# Varying a minibinder against a Micromonosporaceae nucleoid-associated protein

The target was the nucleoid-associated protein GA0070215_12938, from Micromonosporaceae.

Target sequence: MTPELQQLLDRAQAFEQSMRDAQDTLARSVVTGRSADGAVTMVVSGLGRLQAVRVDPDVFDRRDPEALQDAIAQAVRAAAASAGALAEQKLGPVEITLH

Starting binder sequence: MKVEVVEKDGGIEIRLLEDIPLEDLGKKFLEAIKAYVKAVKEARRKGEKKSRKELGDILMKLLREYL

None of these binders was made or assayed, so every structure and binding effect described is a computed prediction.

## The helices and the loop between the strands

The first trial, L59V in the binder's second helix, was predicted to be neutral. Leucine had rested against the target's Phe60, and the shorter valine still reached that ring, suggesting that either hydrophobic side chain sufficed. The starting design remained the incumbent, the best so far and the basis for the next mutation.

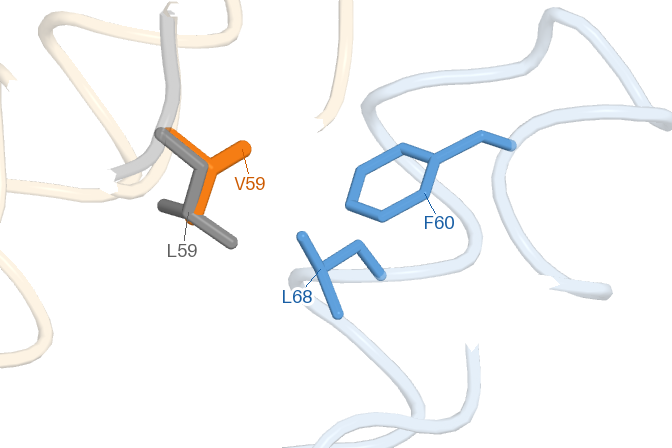
L59V beside the target's Phe60 and Leu68, with the old side chain in gray, the new one in orange and target residues in blue. Dashes in these pictures mark polar contacts in a single prediction; the text counts only contacts that most of the models share.

K41M, in the first helix, was predicted to impair binding. The binder's Lys41 had formed a salt bridge with the target's Glu66, which uncharged methionine could not reproduce. That loss may have mattered, but the variant could not be placed reliably on the target, and lysine stayed.

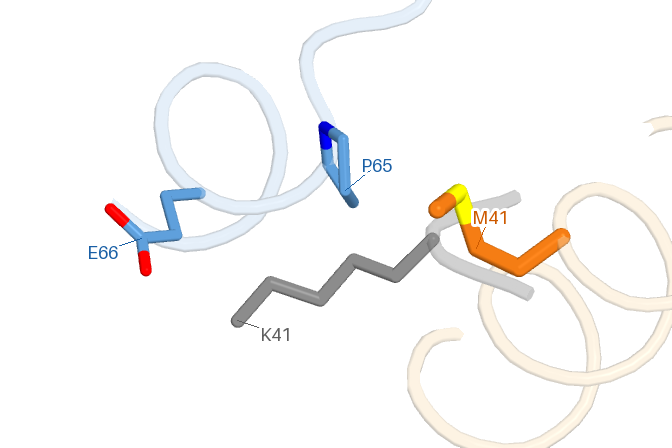
K41M with the target's Pro65 and Glu66.

In the loop between the binder's strands, G10I was predicted to be deleterious. Gly10 had only grazed the target's Pro57, and the variant's binding mode was uncertain. Glycine allows backbone angles that isoleucine disfavors, so the retained residue may have served the turn more than the interface.

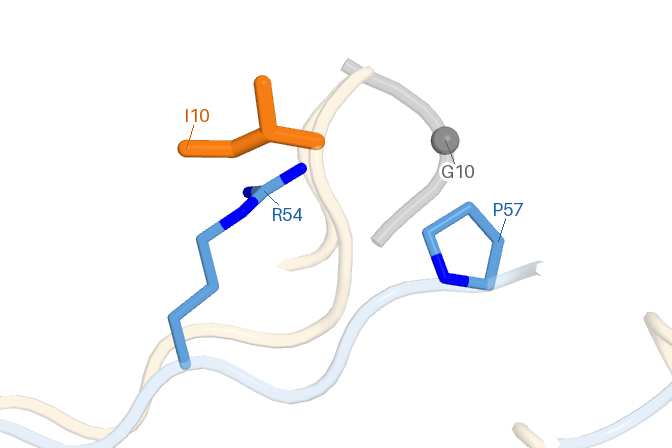
G10I laid onto the earlier design's pose, near the target's Arg54 and Pro57.

G56R, in the second helix, was predicted to improve binding. Glycine had hardly reached the target's Phe60, whereas arginine lay against it, plausibly covering more of the ring with its long side chain. The binder's Ile12 also gained contact with the target's Val55, although the loop before the first helix lost some interactions with the target's Arg49 and Leu50. This variant became the incumbent.

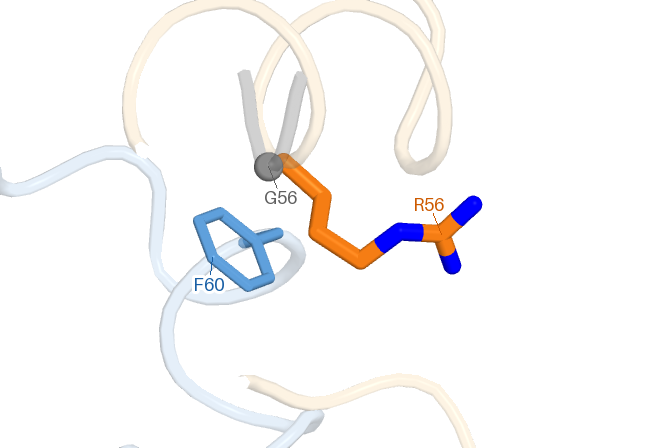
G56R beside the target's Phe60.

## The paired strand and the middle of the first helix

G11R, in the second strand, was inferior by the score. Glycine had skimmed the target from Val55 to Pro57 and at Phe60, while arginine leaned on the target's Arg54 and Val55. Placing positive charges together may have been costly, as may the loss of a salt bridge between the binder's Asp19 and the target's Arg49. Gly11 was kept.

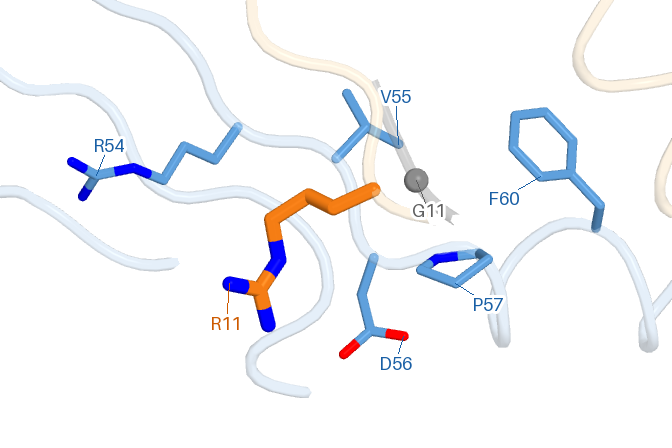
G11R with the target's Arg54, Val55, Asp56, Pro57 and Phe60.

I33A, midway along the first helix, was predicted to stabilize the complex greatly. Isoleucine had touched the target's Leu68, Gln69 and Ile72, and alanine met only Gln69. Elsewhere, backbone hydrogen bonds returned between the binder's Lys8 and the target's Arg54, and between the binder's Ile20 and the target's Leu50. The smaller side chain may have let the whole binder settle more comfortably. I33A joined G56R in the incumbent.

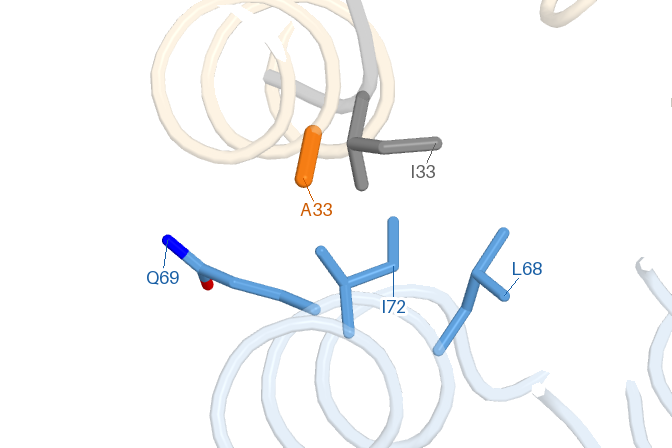
I33A facing the target's Leu68, Gln69 and Ile72.

One helical turn farther on, Y36I was predicted to impair binding severely. Tyr36 had nestled among the target's Phe60, Pro65 and Leu68, and no dependable arrangement emerged for the variant. Isoleucine probably could not span this hydrophobic patch as a broad aromatic ring did, and tyrosine was retained.

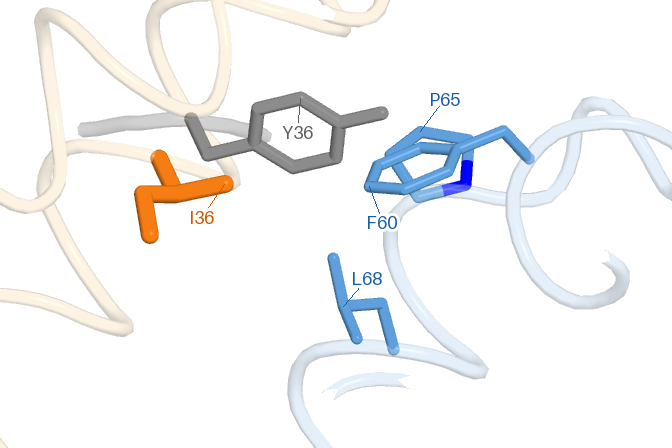
Y36I laid onto the earlier design's pose, with the target's Phe60, Pro65 and Leu68.

The second-strand mutation I12E was predicted to be strongly deleterious. Glutamate preserved the backbone hydrogen bonding with the target's Val55 but lost isoleucine's packing against that residue. Strand pairing alone was apparently not enough, and a charge beside nonpolar surface likely added a penalty for shedding water. The incumbent stood.

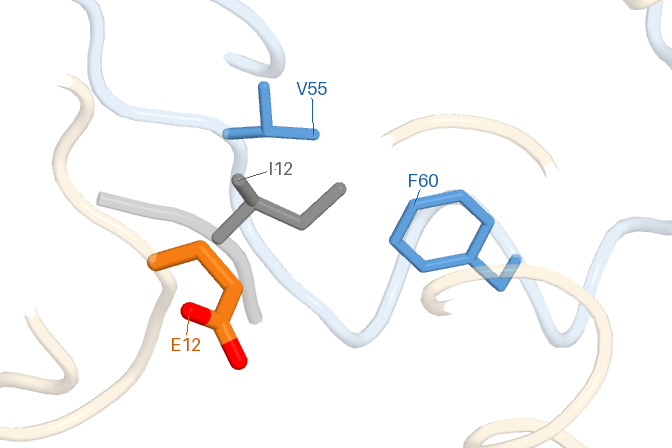
I12E near the target's Val55 and Phe60.

Back in the first helix, A33F was far inferior by the score. Phenylalanine reached beyond the target's Gln69 to Leu68 and Ile72, much as isoleucine had. Meanwhile the binder's Lys8, Leu22 and Leu30 lost interactions with the target's Arg54, Val44 and Ile72, respectively. Both larger residues thus ranked well below alanine, which stayed, suggesting that bulk here disturbed the fit elsewhere.

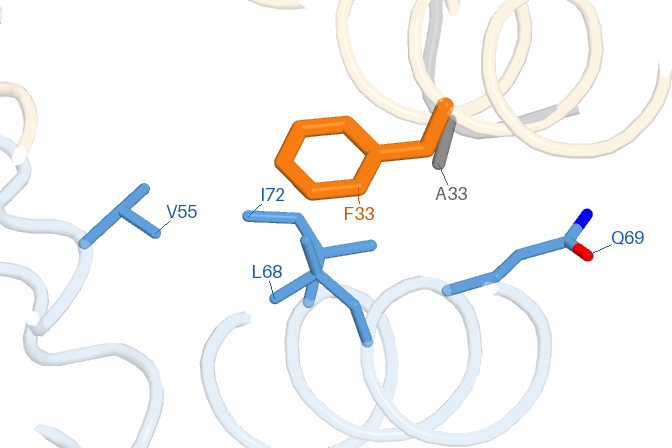
A33F with the target's Val55, Leu68, Gln69 and Ile72.

## The target's stretch from Val53 to Asp61

R52L, in the second helix, was predicted to leave binding about the same. Arg52 had touched the target's Pro57 and formed salt bridges with its Asp58 and Asp61. Leucine instead lay against the target's Phe60 and Asp61, so the new packing may have offset the lost charge pairing. The mutation was not carried forward.

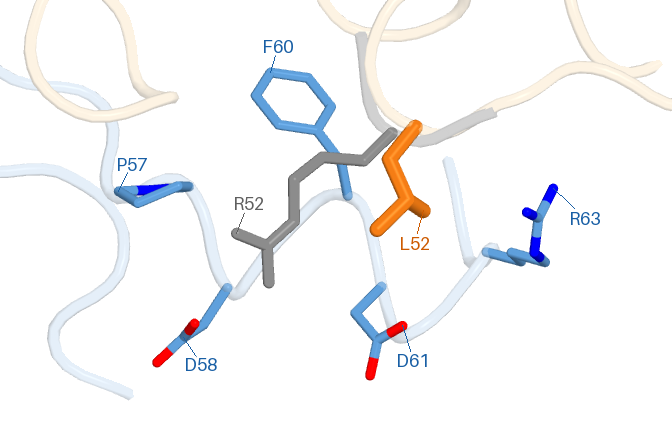
R52L among the target's Pro57, Asp58, Phe60, Asp61 and Arg63.

I14W, in the second strand, was predicted to destabilize the complex. Tryptophan kept isoleucine's backbone pairing and side-chain contact with the target's Val53 and also reached Val55. However, the binder's Ile12 lost its own packing against Val55, and its Glu13 lost a salt bridge to the target's Arg54. The large ring seemed to crowd its neighbors, and Ile14 remained.

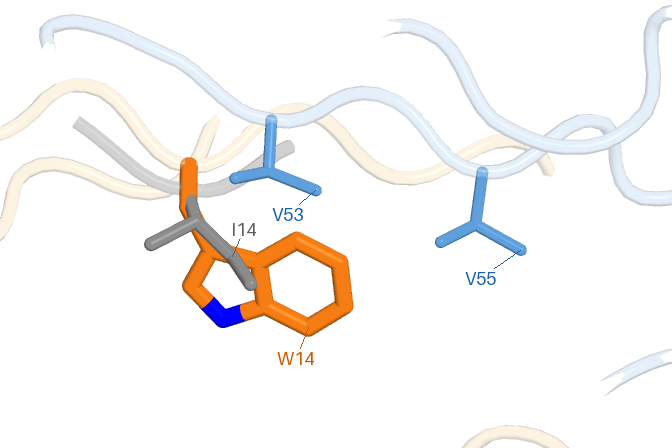
I14W beside the target's Val53 and Val55.

Earlier in that strand, G11A was predicted to be neutral. Alanine made fuller contact with the target's Arg54 than glycine had, while the binder's Lys8 and Glu13 lost their polar links to that arginine. The position apparently tolerated a methyl group better than the long, charged side chain tried before, but the incumbent kept glycine.

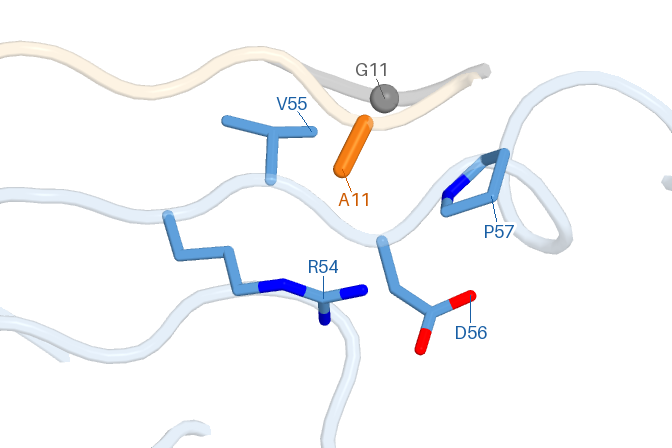
G11A with the target's Arg54, Val55, Asp56 and Pro57.

In the adjoining loop, G10V was predicted to destabilize the complex greatly. Valine, like glycine, only brushed the target's Pro57, and the backbone hydrogen bond between the binder's Lys8 and the target's Arg54 disappeared. Valine and isoleucine both branch close to the backbone, so strain in the turn could account for both results. Gly10 stayed.

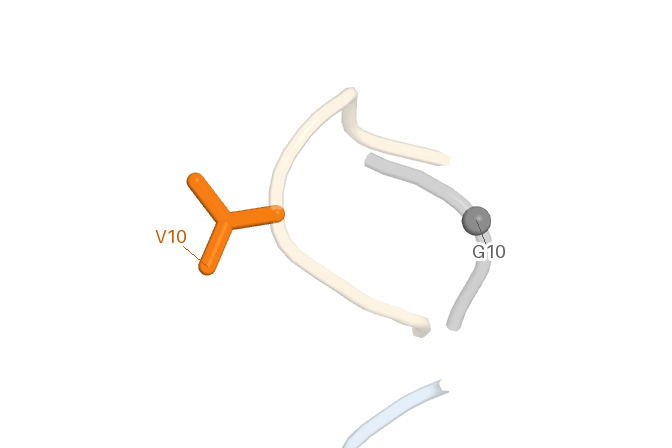
G10V with the old binder laid onto the new pose and no target residue near enough to be drawn.

## The target's hydrophobic face and acidic edge

L25F, early in the first helix, was predicted to be beneficial. Leucine had contacted only the target's Leu50, whereas phenylalanine spanned Met42, Leu50 and Val53. The binder's nearby Phe29 also gained contact with the target's Val40 and Ile72. Broader hydrophobic coverage presumably outweighed the loss of some packing by the binder's Leu22 and of backbone pairing by its Leu16. The variant became the incumbent.

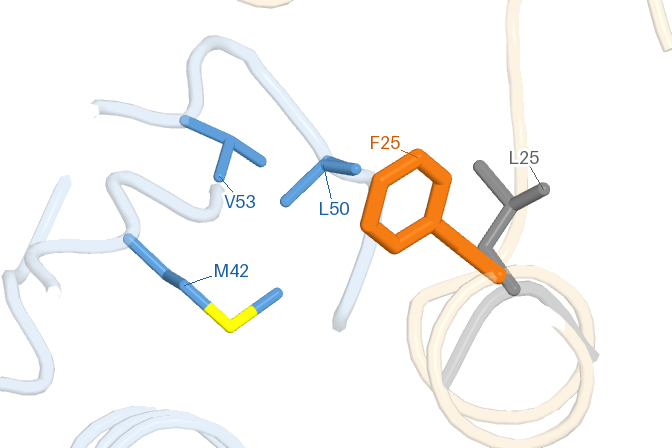
L25F against the target's Met42, Leu50 and Val53.

R52H, in the second helix, was about level with the incumbent by the score. Histidine gave up arginine's salt bridges but kept contact with the target's Pro57, reached its Phe60 and hydrogen-bonded to its Asp61. The binder's Glu13 also lost its salt bridge. The exchanges appeared to balance, and arginine stayed.

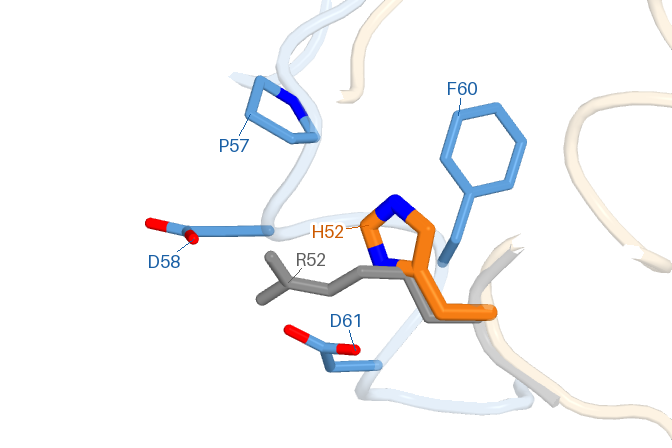
R52H with the target's Pro57, Asp58, Phe60 and Asp61.

At the same position, R52A was predicted to be neutral. Alanine touched the target's Phe60 and Asp61, while the binder's Ile12 and Leu55 gained contact with the target's Phe60 and Arg63, respectively. Since leucine, histidine and alanine all roughly matched arginine, its salt bridges seemed dispensable. The incumbent was unchanged.

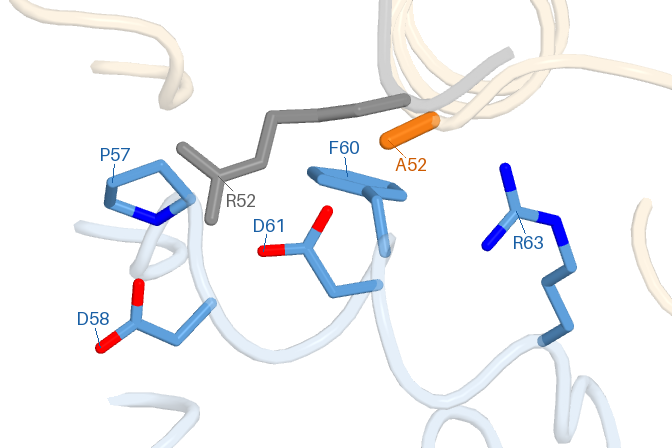
R52A among the target's Pro57, Asp58, Phe60, Asp61 and Arg63.

## The interface as a whole

The best design overall carried L25F, I33A and G56R. It was predicted to bind far better than the start, and its interface was modelled with confidence.

Final binder sequence: MKVEVVEKDGGIEIRLLEDIPLEDFGKKFLEAAKAYVKAVKEARRKGEKKSRKELRDILMKLLREYL

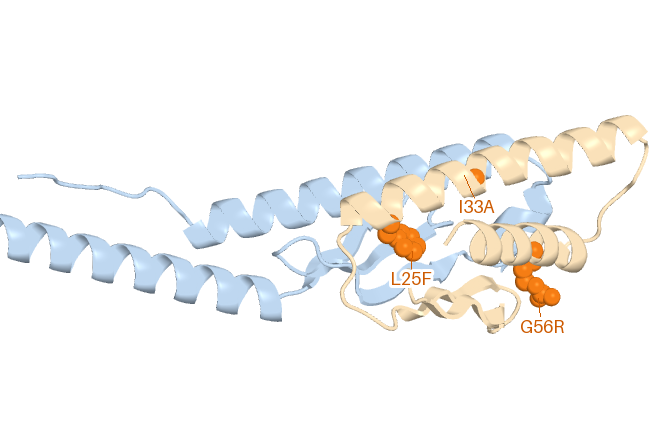
The final complex, with the target in pale blue, the binder in pale orange and the side chains that differ from the start as orange spheres.

The predictions favored a binder that paired a strand with the target's Val53 and Val55 and covered them with moderately sized hydrophobic side chains, here Ile12 and Ile14. Along the binder's first helix, they favored aromatic rings at position 25, over the target's Met42, Leu50 and Val53, and at position 36, against its Pro65 and Leu68, with a small residue between them at 33. Arginine was preferred to glycine at binder position 56, beside the target's Phe60, and lysine to methionine at 41, opposite the target's Glu66. Binder position 52 accepted varied chemistry, and 59 took either leucine or valine.

The changes to avoid in the binder, according to these predictions, were branched residues in place of Gly10, arginine at 11, a negative charge at 12, an oversized ring at 14, bulk at 33 and loss of the aromatic ring at 36.